Biochemist: What surface does this antibody Fv cover on its target, the ribonuclease P protein Rpp29 from Vulcanisaeta?

The target sequence is: MSKPLLFKFIETVNCRNKSLNGVSGIVIDETAKTVKVLTLTGSIKVIIKEDCWFYVNINNCTYLVNGRKLILKGGKGKFLNS

The starting Fv is: VH: QVQLQESGPGLVKPSETLSLTCTVSGFLDIYDIYHWVRQAPGKGLEWLGVIFVFGYAVYNTPFTSRLTISVDTSKNQFSLKLSSVTAADTAVYYCARIEDETLLHWGQGTLVTVSS VL: EIVLTQSPDFQSVTPKEKVTITCRASQSVSNQLHWYQQKPDQSPKLLIKHATTLQSGIPSRFSGSGSGTDFTLTINSLEAEDAATYYCQQSRATPTTFGQGTKLEIK

Predicted structure:
Amino acid sequence: MSKPLLFKFIETVNCRNKSLNGVSGIVIDETAKTVKVLTLTGSIKVIIKEDCWFYVNINNCTYLVNGRKLILKGGKGKFLNS
Amino acid sequence: QVQLQESGPGLVKPSETLSLTCTVSGFLDIYDIYHWVRQAPGKGLEWLGVIFVFGYAVYNTPFTSRLTISVDTSKNQFSLKLSSVTAADTAVYYCARIEDETLLHWGQGTLVTVSS
Amino acid sequence: EIVLTQSPDFQSVTPKEKVTITCRASQSVSNQLHWYQQKPDQSPKLLIKHATTLQSGIPSRFSGSGSGTDFTLTINSLEAEDAATYYCQQSRATPTTFGQGTKLEIK
């Protein structure tokens, strides 16, 4: 199964739970509905994709993505490059 | 136990590039995280940036145009390069390893003086 | 950027007395606030992690309290060896930041 966010730098914004806003780091694990983020200070956060929007860094470009569009359903969950 | 050792020149001329290494004893886990922090004489601690062992680095905003942090896993070394230095870059430079969200393991530090 | 403001900048203290150092964050850092001690010509040394947890090997006279924006480091009975500069650090947001430091001196 494809894991399109794995090893990408992300930052959370506009989360349903406001305490999860501003979580930034590298995705070290990804499921259909979640990402596990290793922050730059070493904490590990599990974020439910549908609860947040995400800034995602790909090739020095930053994209803002609704987390619901990152949920993997029955196949590849890649989002398109620009 | 992880041990860190900074090394580099003690003296750098203005406008040149400051170049340091941090040598790590023991195993480097791919998800380990290393920070660089400096301290001007008589001043507080200033965070420069961070690198994961797998090579991803993030820099503090004032340094983004001048600072490069890299890793050579074959040598268990992290490198710091700071270009276009001035007297304001005179400081003790530390590398440190994250454990449990904190900078638990620090090197002894190396003083770099920027002077003509 | 989250600014950490320590108080006081400097304090001269009699041995055996209680010392209190504060750290105020410009926005909430939850419990992601840590305290370091730095003696002259030495690297910083972790004392307290996550606001209240004493690091292994640190004397029990050190304690931390607070959450959110207001944090306190306490030394309950000051020893001569505690003369040092103390820093708070937040790990909630990038960039991680340090307070400006509090220097303790023995009278």
């Amino acid at each position: 199964m494809s894991k399109p966010l794995l090893f990408k730098f992300i930052e959370t914004v506009n989360c349903r739970n406001k305490s999860l806003n501003g979580v930034s780091g590298i995705v070290i694990d990804e499921t259909a509905k979640t990402v596990k983020v290793l922050t730059l200070t070493g904490s590990i956060k599990v974020i439910i994709k549908e609860d947040c929007w995400f800034y995602v860094n790909i090739n020095n470009c930053t994209y803002l993505v609704n987390g619901r569009k990152l949920i993997l359903k029955g196949g590849k969950g890649k989002f398109l490059n620009s | 136990q992880v041990q860190l050792q900074e090394s580099g020149p003690g003296l750098v001329k203005p406008s040149e590039t400051l170049s340091l290494t941090c040598t790590v004893s023991g195993f480097l886990d791919i998800y380990d995280i290393y920070h660089w922090v400096r301290q001007a004489p008589g001043k507080g601690l200033e965070w420069l940036g961070v690198i994961f062992v797998f090579g991803y680095a993030v820099y503090n905003t004032p340094f983004t145009s001048r600072l490069t942090i890299s890793v050579d896993t074959s040598k268990n070394q992290f490198s710091l390069k700071l270009s276009s230095v001035t007297a304001a870059d005179t400081a003790v430079y530390y590398c440190a390893r994250i454990e449990d969200e904190t900078l638990l393991h620090w090197g002894q530090g190396t003083l770099v003086t920027v002077s003509s | 950027e989250i600014v950490l403001t320590q108080s006081p900048d400097f304090q001269s203290v009699t041995p055996k007395e209680k010392v209190t150092i504060t750290c105020r964050a410009s926005q909430s850092v939850s419990n992601q606030l840590h305290w370091y001690q730095q003696k002259p010509d030495q690297s910083p040394k972790l004392l307290i992690k996550h606001a209240t947890t004493l690091q292994s090997g640190i004397p029990s006279r050190f304690s931390g309290s607070g959450s959110g924006t207001d944090f306190t480091l306490t030394i309950n009975s000051l020893e001569a060896e505690d003369a040092a500069t103390y820093y708070c650090q937040q790990s909630r947001a990038t960039p991680t930041t340090f307070g400006q430091g509090t220097k303790l001196e023995i009278k």

Structural biologist: It covers a hydrophobic patch of strands bearing F9, I26 and L38, and the adjoining loop at L40 and T41. Numbering is sequential along each chain; antibody residues are marked VH or VL, and the rest are the target's. All structures here are computed, so every effect on binding is a prediction rather than a measurement.

Biochemist: What does VH I98T do in CDR-H3?

Structural biologist: Predicted binding is unchanged. Isoleucine rests against T41, while the smaller threonine only grazes T41 and G42. Elsewhere, VH I33 gains contact with T41 and VH H35 loses its hydrogen bond to the L40 backbone, among shifts that may cancel out. The starting design remains the baseline.

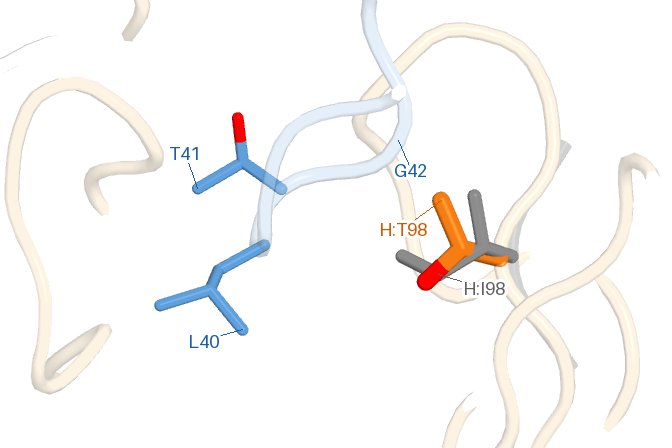
VH I98T beside L40, T41 and G42, with the old side chain gray, the new one orange and target residues blue. Only one of the repeated predictions is pictured each time, with dashes for its possible hydrogen bonds; the text goes by what most predictions agree on, which may be fewer bonds.

Biochemist: And VL S91N, in CDR-L3?

Structural biologist: Predicted binding is improved, and this becomes the baseline. Both side chains lie against T41, though the longer asparagine may fit that polar residue more closely. The benefit could also be indirect, since VH E101 now reaches T41 and VH F54 reaches I28.

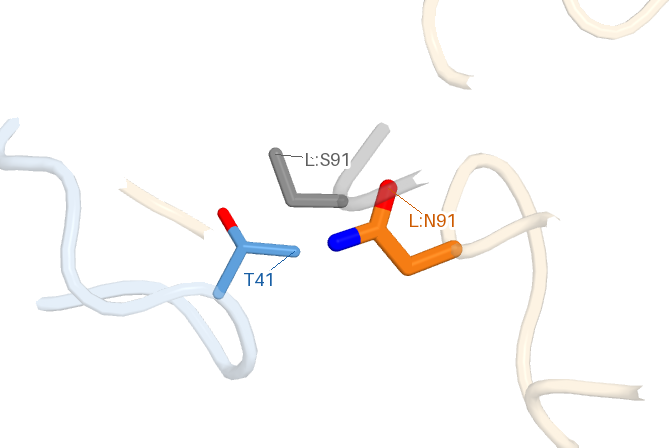
VL S91N next to target T41.

Biochemist: What about VH D32K/I98T, spanning CDR-H1 and CDR-H3?

Structural biologist: The pair is computed to be strongly favorable, and both mutations join the baseline. The aspartate has no stable target contact, and the lysine merely brushes L38. VH T98 stays at the fringe of the loop, while VH I33 gains contact with T41 and G42. Since VH I98T alone is neutral in the starting design, I suspect the charge reversal, but the lysine's contacts don't explain so large an effect.

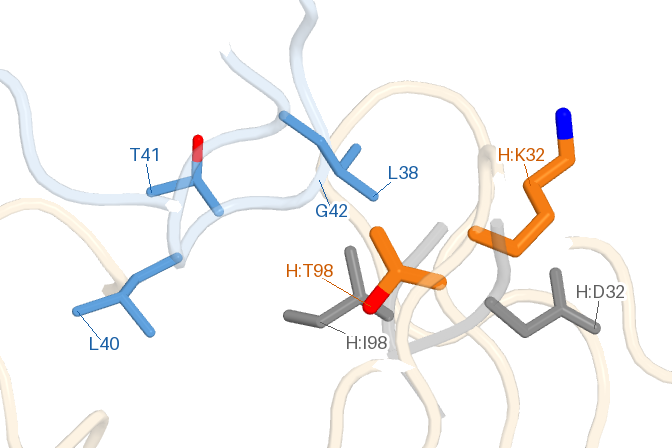
VH D32K/I98T with target L38, L40, T41 and G42.

Biochemist: How does VH K32Y fare?

Structural biologist: It reduces predicted binding, so the lysine stays. Tyrosine skims L38 just as lysine does. With the contacts alike, losing the positive charge is a plausible cause.

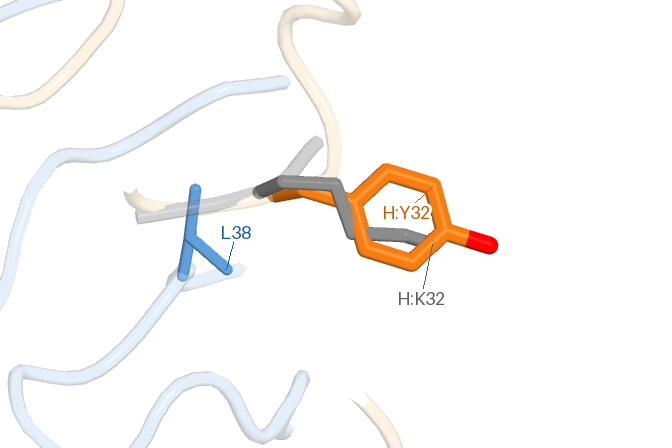
VH K32Y near target L38.

Biochemist: What happens with VH I33W/F52I, in CDR-H1 and CDR-H2?

Structural biologist: Predicted binding is greatly reduced, and the baseline stands. There, VH I33 sits against L38 and the stretch from L40 to G42, and VH F52 covers I26, L38, T39 and L40. The variant cannot be placed reliably on the target. Tryptophan might crowd the loop, or isoleucine leave a gap, but this pair doesn't separate those effects.

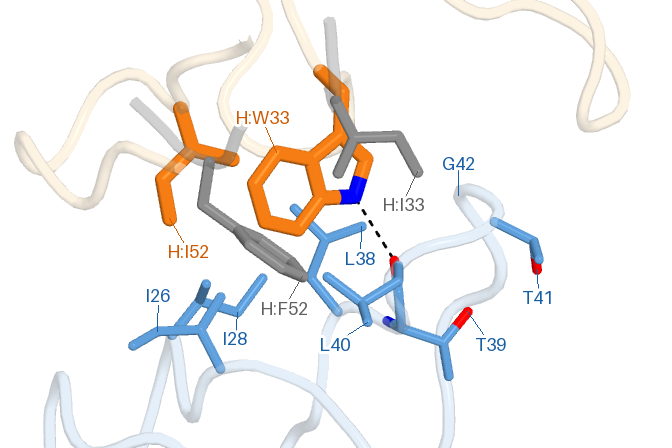
VH I33W/F52I with target I26, I28 and L38 through G42.

Biochemist: And VH K32Y/I33L?

Structural biologist: That combination is computed to be unfavorable and is dropped. The tyrosine again brushes L38, while leucine keeps L38, L40 and G42 but loses T41. VH K32Y is unfavorable by itself, so the leucine need not be responsible.

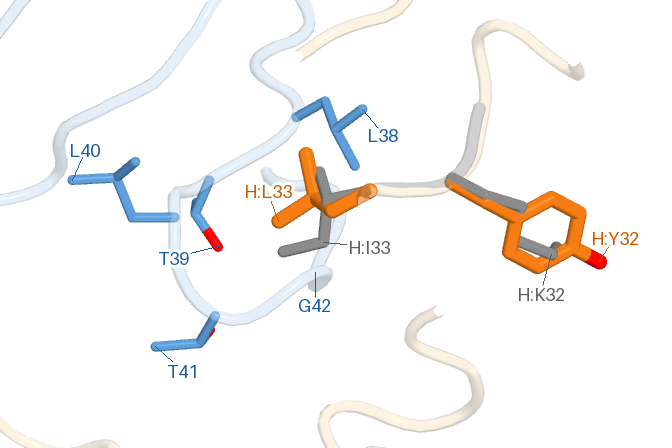
VH K32Y/I33L alongside target L38 through G42.

Biochemist: What comes of VH I30Y/F54Y, with tyrosines in CDR-H1 and CDR-H2?

Structural biologist: Predicted binding improves, and both are carried into the baseline. VH I30 lightly touches I28 and L38, and its replacement grazes only L38. VH Y54 keeps the phenylalanine's contacts with F7, I26 and I28, so a ring still covers that hydrophobic surface. Meanwhile VH F52 and VH V58 gain contact with F9. Better seating of CDR-H2 may be the reason, though neither mutation can be credited alone.

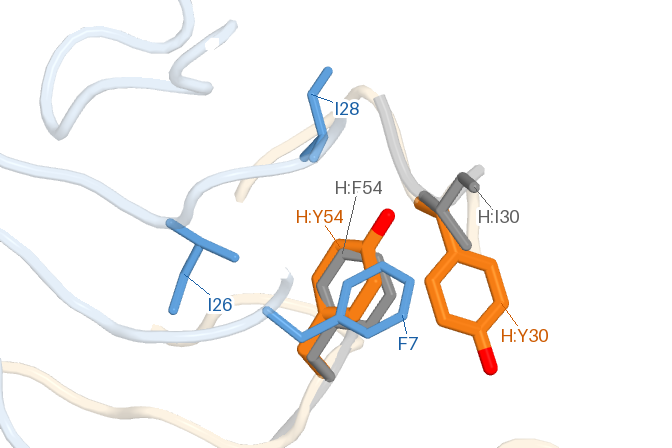
VH I30Y/F54Y with target F7, I26 and I28.

Biochemist: How about VH T98G together with VL N91D?

Structural biologist: Predicted binding is reduced, and neither is kept. Glycine gives up the threonine's faint contact with T41 and G42, while aspartate still lies against T41. VH E101 trades its hydrogen bond to T41 for one between their backbones. A more flexible CDR-H3 or a new negative charge at the interface could each be costly.

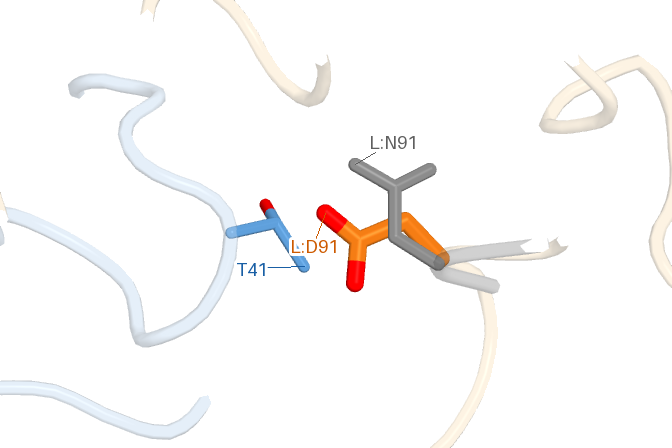
VL N91D beside target T41.

Biochemist: What does VL N91S/T94F do to CDR-L3?

Structural biologist: It is computed to be unfavorable, so the baseline holds. Serine still meets T41, and phenylalanine presses against L40, which the threonine hardly reaches. However, VH E101 loses its hydrogen bond to T41, VH F52 loses F9, and VH Y31 loses I44. Added hydrophobic contact in one place apparently fails to cover losses elsewhere, and either mutation could cause those.

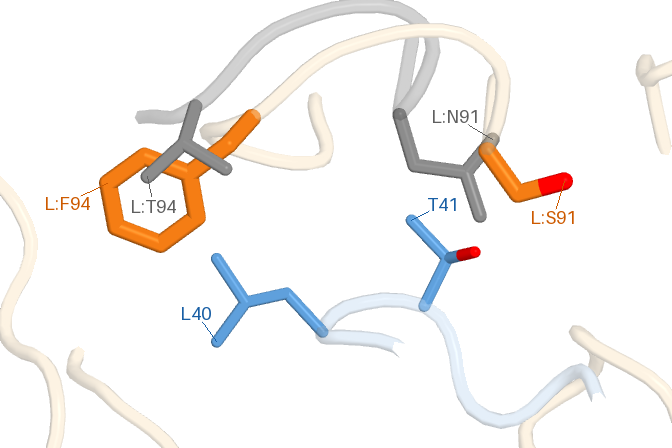
VL N91S/T94F with target L40 and T41.

Biochemist: And VH K32D, which restores the starting residue?

Structural biologist: Predicted binding is reduced, and lysine is retained. Both residues only skim L38, so contacts offer no explanation. This variant does isolate the position, supporting a contribution from lysine to the earlier VH D32K/I98T gain.

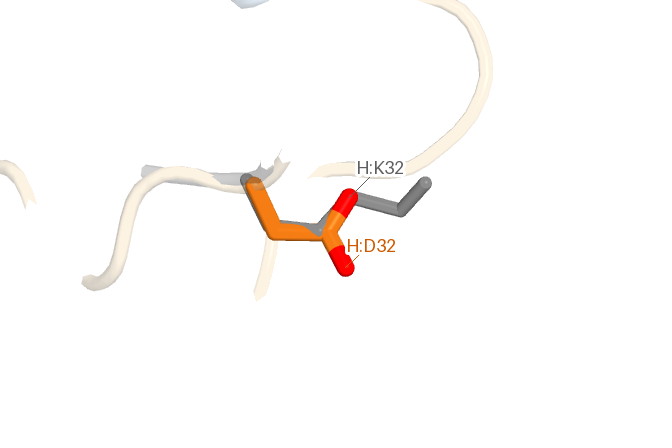
A close-up of VH K32D.

Biochemist: What about VH I33L on its own?

Structural biologist: It leaves predicted binding about the same, and the baseline keeps isoleucine. Leucine holds L38 and L40 while letting go of T41 and G42, which suggests that the hydrophobic contacts matter most here. It also points to tyrosine as the liability in VH K32Y/I33L.

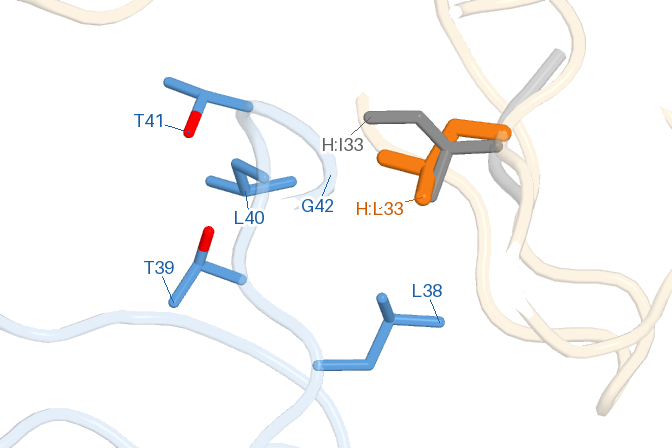
VH I33L beside target L38 through G42.

Biochemist: How does VH F52G/E101T, in CDR-H2 and CDR-H3, compare?

Structural biologist: It is computed to be highly unfavorable and is set aside. In the baseline, VH F52 spans F9, I26, L38, T39 and L40, while VH E101 hydrogen bonds to T41 and contacts S43. Glycine removes the ring and threonine shortens the polar reach. Either could matter, but with no dependable bound arrangement, the new contacts are unknown.

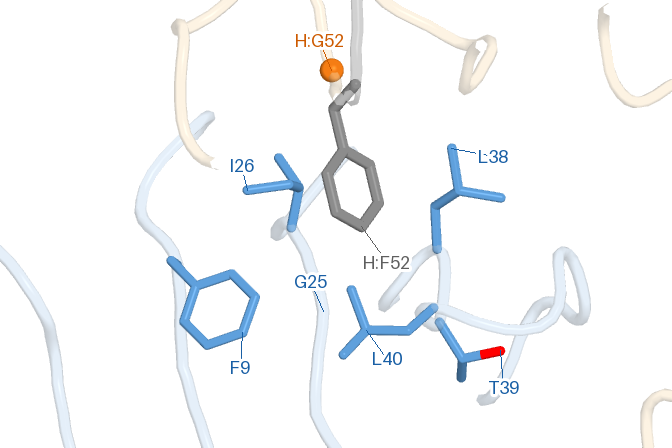
VH F52G with target F9, I26, L38, T39 and L40.

Biochemist: And VH F52I alone?

Structural biologist: Predicted binding is sharply reduced, so phenylalanine stays. Isoleucine retains I26 and L38 but loses F9, T39 and L40. Its neighbors are affected too: VH I33 loses T41 and VH Y54 loses I26, although VH E101 gains a hydrogen bond to S43. Hydrophobicity alone seems insufficient. I infer that the broad, flat ring bridges the strands and the loop in a way a smaller, branched side chain cannot.

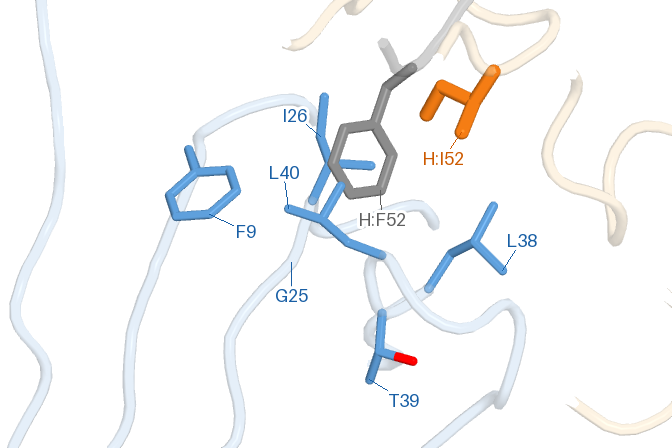
VH F52I among target F9, I26, L38, T39 and L40.

Biochemist: What is the effect of VH K32R?

Structural biologist: Predicted binding is essentially unchanged, as is the baseline. Arginine grazes L38 like lysine. With those two comparable, and tyrosine and aspartate both unfavorable, positive charge is the likeliest common factor. It may act over a distance, since no salt bridge appears.

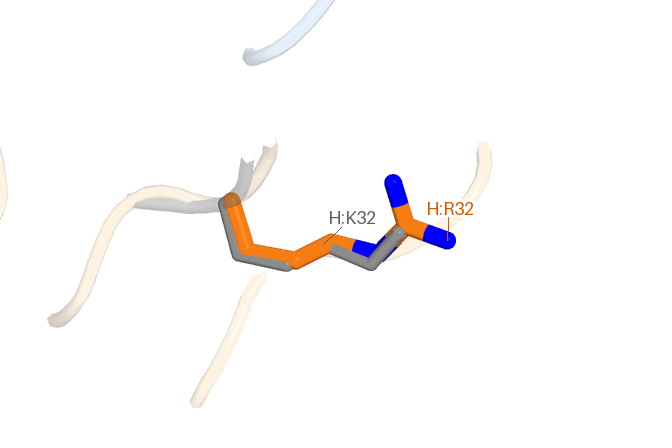
A close-up of VH K32R.

Biochemist: What about VH F52I/E101Y?

Structural biologist: Predicted binding is greatly reduced, and neither mutation is adopted. The variant replaces both the ring over the hydrophobic patch and the glutamate at T41 and S43, and its placement is too uncertain to describe. VH F52I alone could account for a large loss, so this says little about the tyrosine.

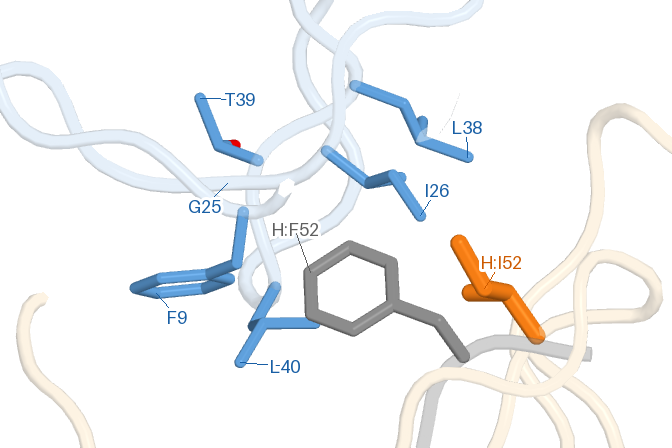
VH F52I shown with target F9, I26 and L38 through L40.

Biochemist: And VL Q32H, in CDR-L1?

Structural biologist: It is computed to be neutral, so glutamine stays. Glutamine only just reaches T41, and histidine makes no consistent target contact. That marginal touch appears to contribute little.

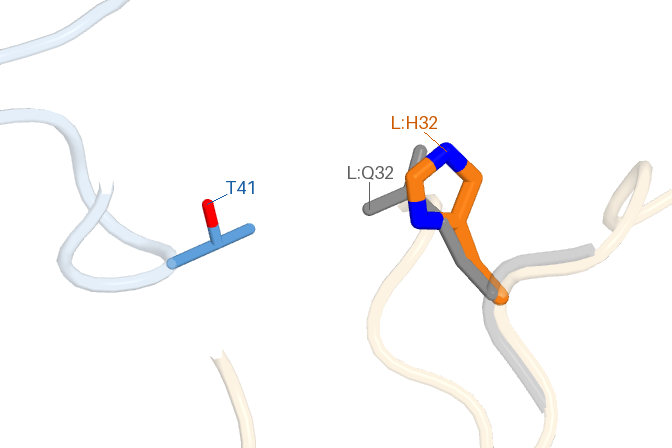
VL Q32H near target T41.

Biochemist: Which variant ranks highest overall?

Structural biologist: The one carrying VH I30Y/D32K/F54Y/I98T and VL S91N. Its predicted binding is greatly improved over the start, and its interface is modeled with confidence.

Its sequence is: VH: QVQLQESGPGLVKPSETLSLTCTVSGFLDYYKIYHWVRQAPGKGLEWLGVIFVYGYAVYNTPFTSRLTISVDTSKNQFSLKLSSVTAADTAVYYCARTEDETLLHWGQGTLVTVSS VL: EIVLTQSPDFQSVTPKEKVTITCRASQSVSNQLHWYQQKPDQSPKLLIKHATTLQSGIPSRFSGSGSGTDFTLTINSLEAEDAATYYCQQNRATPTTFGQGTKLEIK

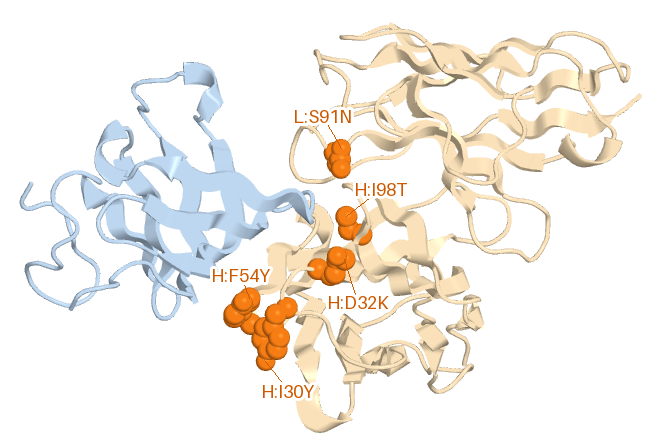
The whole final complex, with the target pale blue, the binder pale orange and side chains that differ from the start as orange spheres.

Biochemist: So what does this target want from a binder?

Structural biologist: The predictions favor aromatic cover for its hydrophobic strands. The clearest case is VH F52, reaching from F9 and I26 across to L40. Around it, VH Y54 covers F7, I26 and I28, VH Y56 and VH V58 meet F9, and VH Y31 meets I28 and I44, though their individual contributions are not isolated. VH 33 suits an aliphatic residue, isoleucine or leucine, against L38 and L40.

At T41 the favored design has polar partners: asparagine rather than serine at VL 91, and a hydrogen bond from VH E101. At VH 32 the predictions prefer lysine or arginine despite minimal contact.

They argue against aspartate or tyrosine at VH 32 and, most strongly, against trading the VH F52 ring for a smaller side chain. VH I33W, VH T98G, VL N91D, VL T94F and replacements of VH E101 deserve caution, but each appears only within an unfavorable pair.